Reading side-chain changes in a minibinder against a bacterial mRNA interferase

The binder covers a largely hydrophobic surface of this bacterial mRNA interferase, made of helices and loops beside an exposed strand edge, with charged residues around the rim. All structures and effects described here come from a structural model, so they are plausible predictions that no measurement has confirmed.

Target sequence: MERGDIFLVSLNPTSGHEQQGTRPVLIVSPGAFNRLTKTSIVLPITSGSNFARTAGFTVSLMRAGTQTTGVVRCDQPRALDIGSRRGRKLESVPAAVIDEVMAKLATILE

Starting binder, 63 residues: MRSKRMEDIIEINDDLFALMAKVMLESKAKGDDKYGDGANVSDLFKKALKKAVKEFKKRKAAQ

Structure prediction before any mutation:
């Protein structure tokens, strides 16, 4: 599990408005972190219809050239044990997407 | 092209995740499940990012 990987994984029930437990997530933590902690820091990928509510904290995959579509929710970092959740790797994103995600994560400090 | 702010964020990235890992492992060693599987780590991320930025600025000021 490396930074930039998209995994399809079942999420724990949350207080949020998610309708199902399985969705794509983007790994943003480096592989050394993932091996050391036995978890990965991930961002959920959701439909783009909510952009007005969270517009400053999303990165669109529309022009990424990926098979996975939607928006990366940079305001919702989660720690997941993807292996125990039987997650499956879908693909890896281009480096430009990771750069944009890291920039959006920094806006959390505003 | 990357912005100057983007390059700074990338440079502090290693410190950010090292700080997060330290807190998460210390919490686990105490038997605390706060940062276990499924946890929301937004507050930890913010705190670790603040520290990493602060240390980055100290390093740049010393050069």
């Amino acid at each position: 599990m490396e930074r930039g990987d998209i995994f399809l994984v079942s999420l724990n029930p949350t207080s949020g408005h998610e309708q199902q437990g399985t969705r794509p997530v983007l790994i943003v933590s480096p592989g050394a972190f993932n091996r050391l902690t036995k978890t990965s820091i991930v961002l959920p990928i959701t439909s783009g219809s909510n952009f007005a509510r969270t517009a400053g904290f999303t990165v669109s995959l529309m022009r990424a050239g990926t098979q996975t579509t939607g928006v990366v929710r940079c305001d919702q970092p989660r720690a997941l044990d993807i292996g125990s959740r039987r997650g499956r790797k879908l693909e890896s994103v281009p480096a430009a997407v990771i750069d944009e995600v890291m920039a959006k994560l920094a806006t959390i400090l505003e | 092209m990357r912005s100057k702010r983007m390059e700074d964020i990338i440079e502090i990235n290693d410190d950010l995740f090292a700080l997060m890992a330290k807190v998460m492992l210390e919490s686990k060693a105490k038997g605390d499940d706060k940062y276990g599987d499924g946890a929301n780590v937004s507050d930890l991320f913010k705190k670790a990012l603040k520290k990493a930025v602060k240390e980055f600025k100290k390093r740049k000021a010393a050069q």

The binder's first helix lays Phe17, Met20, Ala21 and Met24 over the patch around target Phe33 and Ile41. A short binder strand pairs with the backbone of target Ala79, and the second helix covers target Pro77, Leu105 and Leu109. Each variant is made from, and compared with, the template, meaning the best design so far.

D37Q/K50M weakens predicted binding. Binder Asp37, in a loop, forms a salt bridge with target Arg85 and a hydrogen bond to the backbone of target Asp81. Glutamine keeps only a hydrogen bond to Arg85, while binder Met50 touches target Leu109 as the lysine does. The lost charge is the likelier cause, though the changes are not separated.

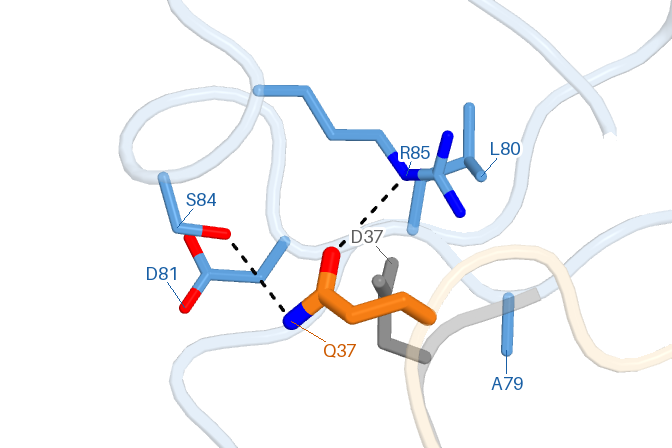
D37Q near target Asp81 and Arg85, with the old side chain gray, the new one orange and target residues blue. The close-ups each come from a single predicted structure, whose polar contacts are dashed; a bond that most other predictions lack is treated as absent in the text.

With L16R/G38W, predicted binding is much weaker, and the binder has no reliable placement. Binder Leu16 has no steady target contact, but Gly38 hydrogen-bonds through its backbone to target Arg78 and Ala79. Tryptophan may crowd that pairing, although the arginine could contribute too.

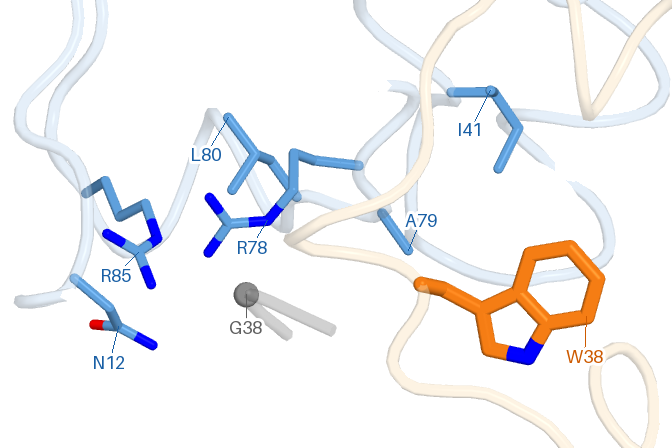
G38W laid onto the template's pose, near target Arg78, Ala79 and Leu80.

A21I/G38E also gives much weaker predicted binding, with no dependable structure to inspect. Binder Ala21 sits against target Phe33, where isoleucine may be too bulky, and glutamate puts size and charge on the pairing strand. Either could be responsible.

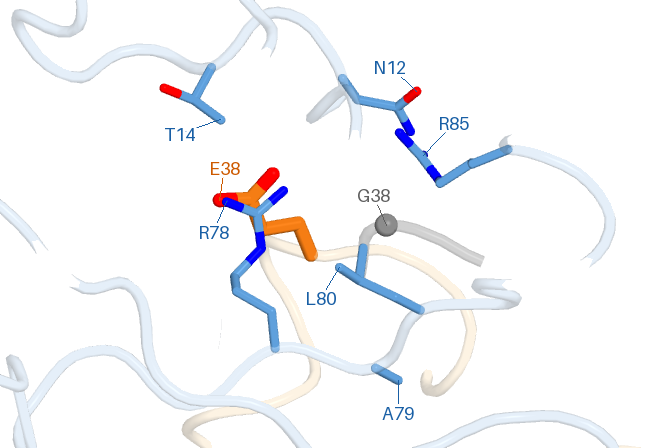
G38E laid onto the template's pose, near target Arg78, Ala79 and Arg85.

K50R leaves predicted binding about the same. Lysine and arginine both rest against target Leu109 from the binder's second helix, so one long, positive side chain seems to substitute for the other.

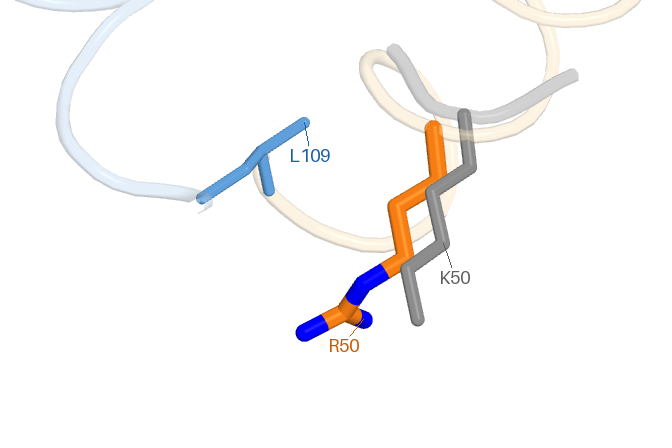
K50R beside target Leu109.

For D37Y/S42F, predicted binding is essentially unchanged. Binder Tyr37 gives up the salt bridge but lies against target Ser10, Leu80 and Asp81, hydrogen-bonding to the Ser10 backbone. Binder Phe42 keeps the serine's contact with target Pro77 and adds Asp75 and Ile108. These gains may offset the lost charge pair.

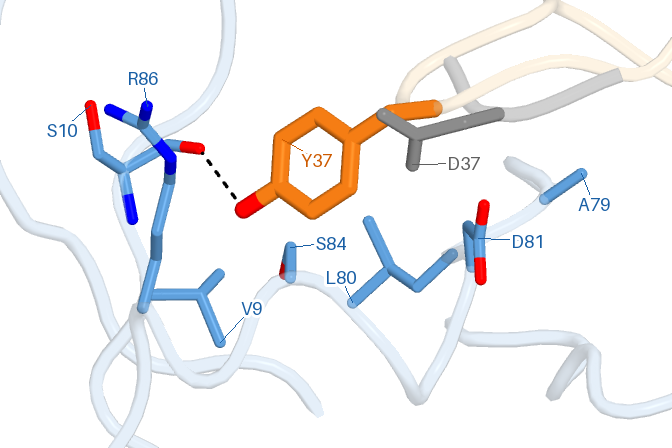
D37Y among target Ser10, Leu80 and Asp81.

G38I/A39M makes predicted binding weaker. Binder Ile38 reaches target Leu11, Leu80 and Arg85 but loses the glycine's backbone hydrogen bonds, while binder Met39 keeps its backbone bond to target Ala79. New side-chain contacts, here and elsewhere, apparently do not make up for disturbed strand pairing.

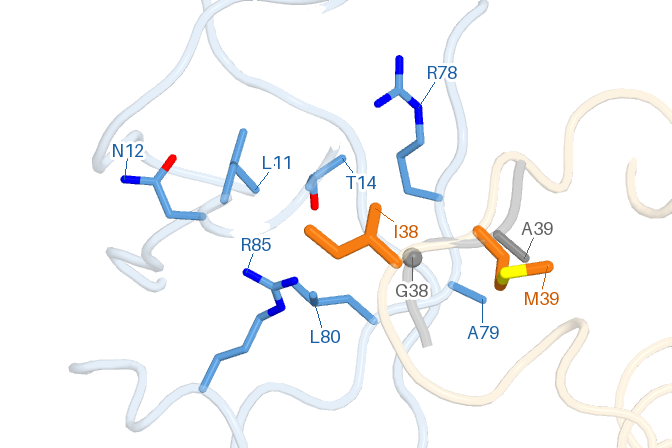
G38I/A39M near target Leu11, Arg78, Ala79, Leu80 and Arg85.

Predicted binding is also weaker with R2E/A39Y. Binder Arg2, near the N terminus, forms a salt bridge with target Asp99, which the like-charged glutamate cannot make. Binder Tyr39 retains the backbone bond to target Ala79 and adds no contact. The charge reversal is a reasonable suspect, but a cost from the larger strand residue remains possible.

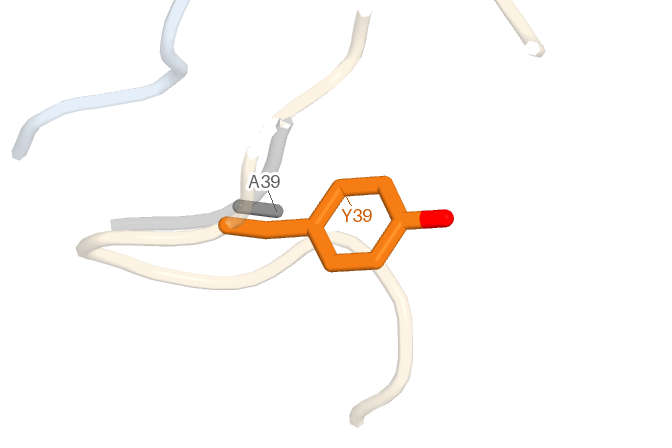
A39Y, with no target residue close enough to be drawn.

G38N/V41K weakens predicted binding greatly and leaves the binder's position uncertain. In the template, binder Val41 nestles against target Ile41, Pro77 and Arg78, so lysine would bring charge into a partly nonpolar site. Every variant replacing binder Gly38 has also fared worse, which suggests a need for glycine, though each carries a second change.

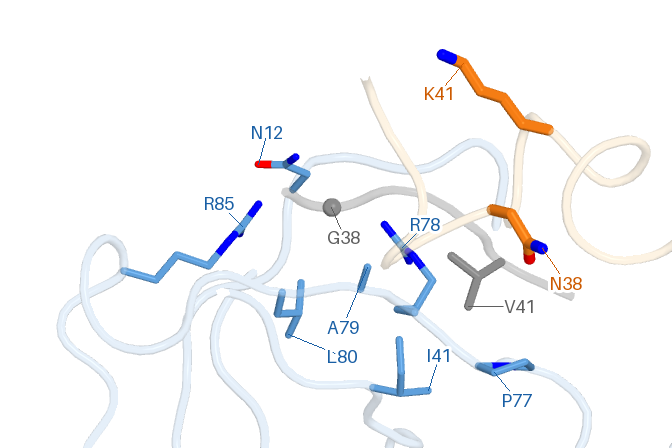
G38N/V41K laid onto the template's pose, near target Ile41, Pro77, Arg78 and Ala79.

D37E/N40D has little effect on predicted binding. Binder Glu37 preserves the salt bridge to target Arg85 and the bond to the Asp81 backbone, suggesting that either acid fits. Binder position 40, on the strand, only grazes the target as asparagine or aspartate.

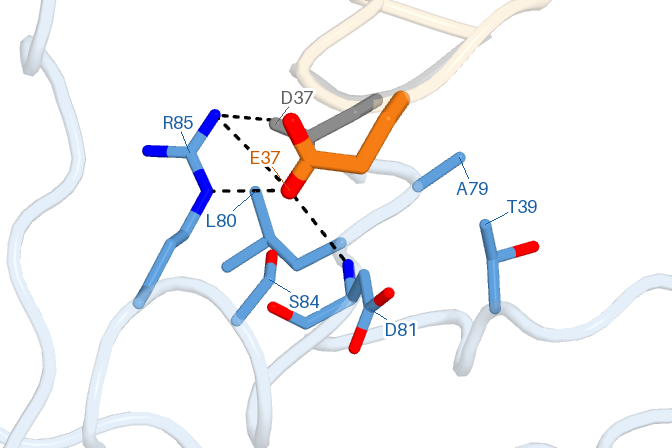
D37E beside target Leu80, Asp81 and Arg85.

With N13Q/N40D, predicted binding again holds steady. In the binder's first helix, Gln13 keeps the asparagine's hydrogen bond to target Arg3 and adds contact with target Met102, to no evident benefit. Binder Asp40 stays peripheral, and the starting design remains the template.

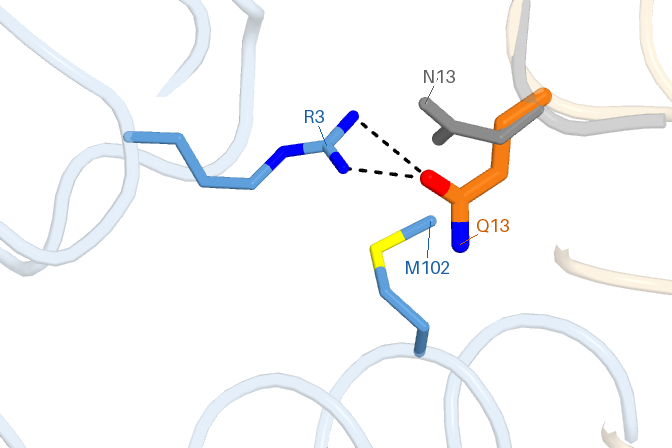
N13Q near target Arg3 and Met102.

L16M makes predicted binding stronger. Neither leucine nor methionine at this first-helix position touches the target steadily, so direct contacts do not explain the gain. Nearby, binder Asn13 moves its hydrogen bond from target Arg3 to the backbone of target Met102, and binder Asp14 gains a salt bridge with Arg3. The helix may be settling differently. L16M is carried forward.

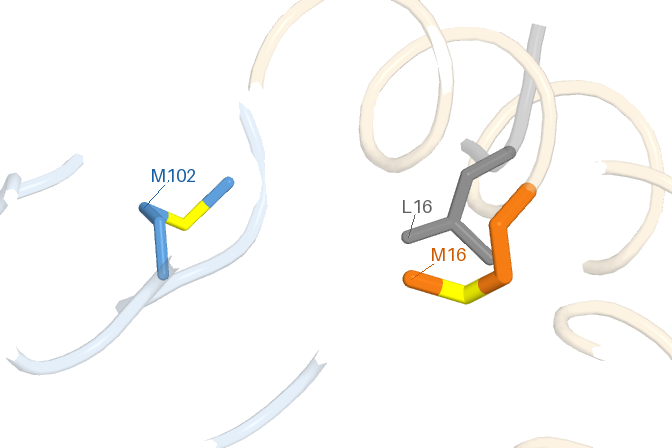
L16M with target Met102.

A21Y/D37Y gives far weaker predicted binding and no trustworthy pose. Tyrosine at binder position 37 is tolerated in D37Y/S42F, which casts suspicion on position 21, where a large ring replaces an alanine lying against target Phe33. That is only an inference, since the template and accompanying change both differ.

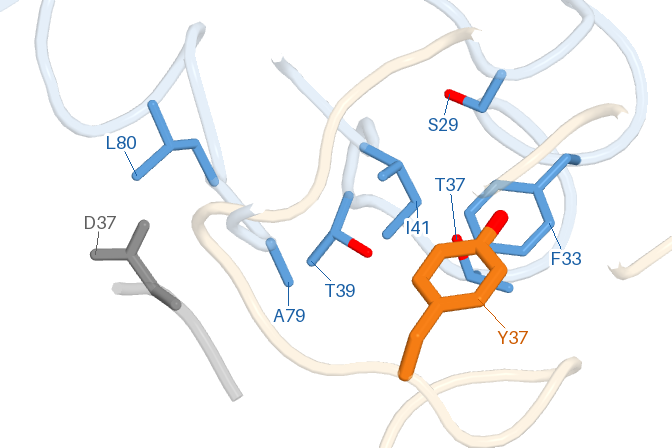
D37Y laid onto the template's pose, with target Phe33, Ile41, Ala79 and Leu80.

N13M/N40D gives far stronger predicted binding. Binder Met13 trades the asparagine's hydrogen bond for broader nonpolar contact, extending from target Met102 to Leu105 and Ala106. A flexible hydrophobic side chain plausibly suits this face of the target helix better than an amide. Binder Asp40 still only brushes target Pro77 and Arg78. Both changes enter the template.

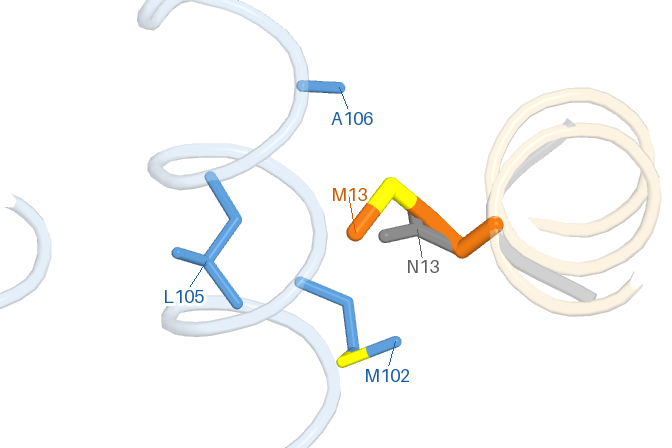
N13M against target Met102, Leu105 and Ala106.

After V41M, predicted binding is about the same. Methionine in this binder loop keeps the valine's contacts with target Ile41, Pro77 and Arg78 and adds Ala79, while binder Met24 and Leu25 lose some contact. The site seems to accept a longer hydrophobic residue without rewarding it, and valine stays.

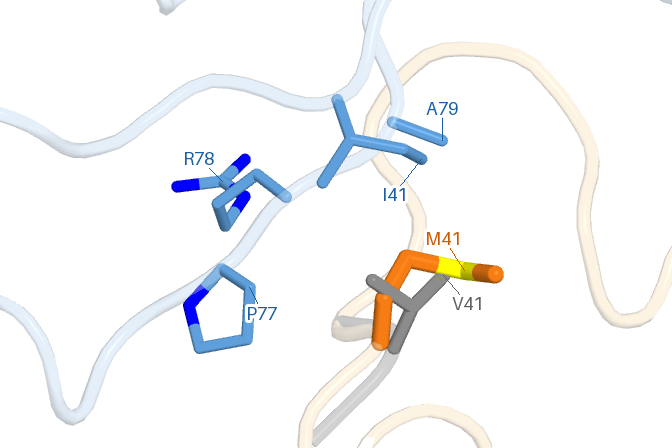
V41M among target Ile41, Pro77, Arg78 and Ala79.

S42V/F45M strengthens predicted binding. Both changes lie in the binder's second helix. Val42 meets target Pro77 as the serine does, but with a nonpolar surface. Met45 keeps the phenylalanine's contact with Pro77 and exchanges target Leu105 and Ile108 for Ile41 and Leu109. Together they may fit this hydrophobic patch better, even though binder Val41 loses its backbone hydrogen bond to Pro77. Neither change is isolated, and both are kept.

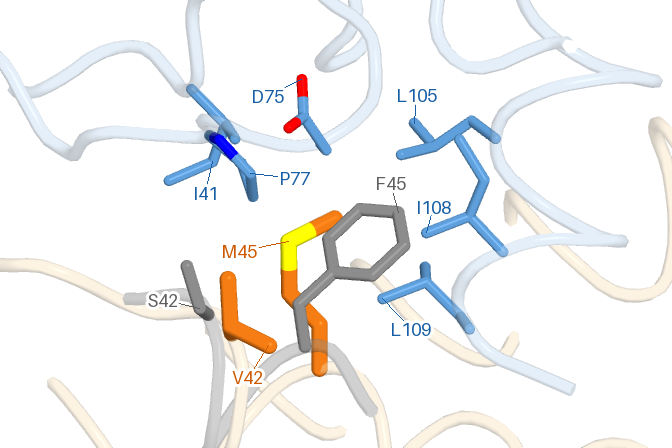
S42V/F45M near target Ile41, Pro77, Leu105, Ile108 and Leu109.

With D37L alone, predicted binding is weaker. Leucine loses the aspartate's salt bridge to target Arg85 and its bond to target Asp81, leaving a hydrogen bond from its own backbone to Arg85. This is the cleanest evidence that the polar interactions of binder Asp37 are useful.

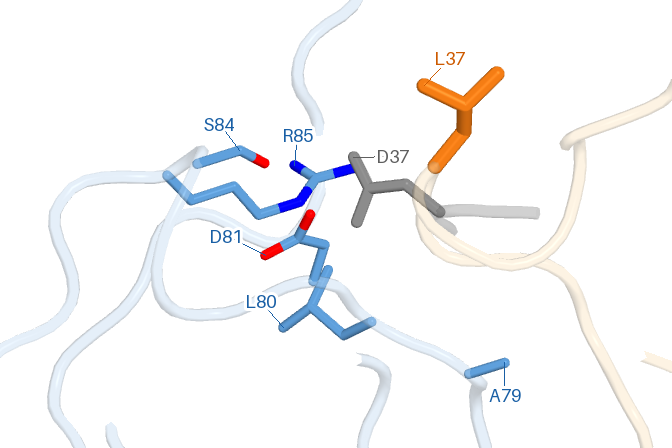
D37L beside target Asp81 and Arg85.

R2K/I10L makes no real difference to predicted binding. Binder Lys2 maintains the salt bridge with target Asp99, and binder Leu10 touches target Met102 as isoleucine does. Both changes conserve the chemistry, and neither is kept.

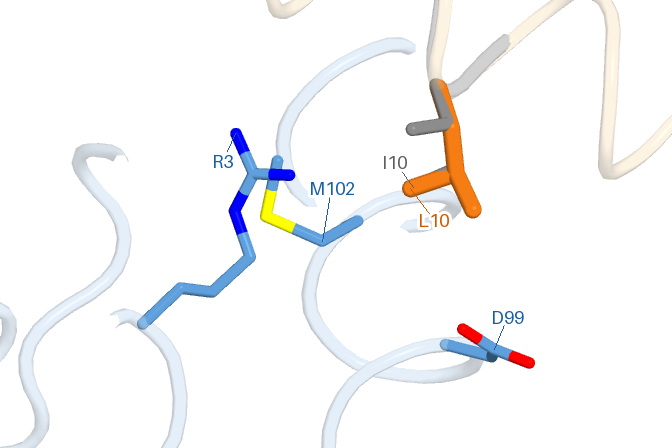
I10L near target Arg3, Asp99 and Met102.

D40E leaves predicted binding level. The aspartate on the binder strand skims target Pro77 and Arg78, and glutamate skims only Pro77, so the extra length finds no new partner.

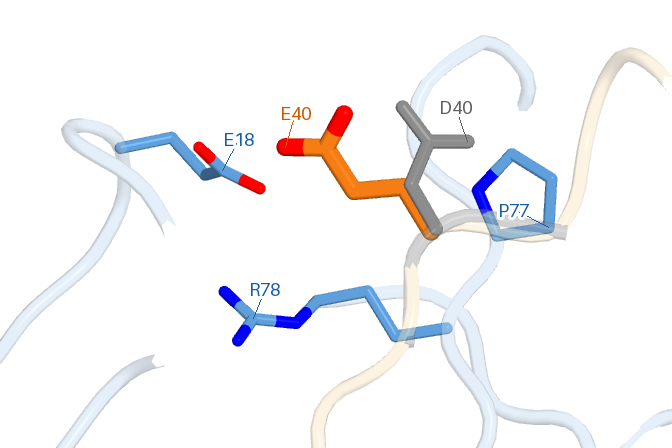
D40E near target Glu18, Pro77 and Arg78.

D40N restores the original residue, and predicted binding is about unchanged. Either side chain makes only glancing contact with target Pro77 and Arg78. This reversal points to binder Met13 as the source of the gain from N13M/N40D. The template keeps Asp40.

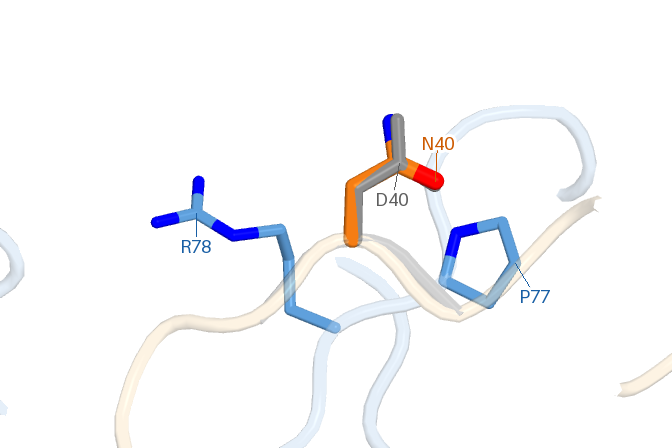
D40N near target Pro77 and Arg78.

The best design overall carries N13M/L16M/N40D/S42V/F45M. Its predicted binding is far stronger than that of the starting design, and its interface is modelled with confidence.

Final binder: MRSKRMEDIIEIMDDMFALMAKVMLESKAKGDDKYGDGADVVDLMKKALKKAVKEFKKRKAAQ

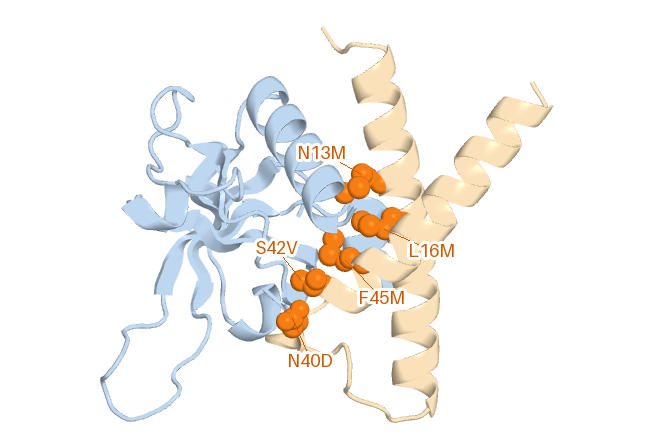
The final complex, with the target pale blue, the binder pale orange and side chains that differ from the start as orange spheres.

For this target, the predictions favor a hydrophobic center on the binder. Methionine at position 13 covers target Met102, Leu105 and Ala106, while binder Phe17, Met20, Ala21 and Met24 cover the patch around target Phe33 and Ile41. Around target Pro77, they favor valine or methionine at binder position 41 and the Val42/Met45 pair. Binder Met16 helps, apparently indirectly.

At the edges, the predictions favor keeping binder Gly38 and Ala39 paired with target Ala79, an acid at binder position 37 for target Arg85, and a positive residue at position 2 for target Asp99. Binder positions 40 and 50 tolerate conservative changes. Leucine at 37 is disfavored. So, on the less certain evidence of paired changes, are replacing Gly38, adding bulk at 21 or 39, putting a charge at 41 and reversing the charge at 2.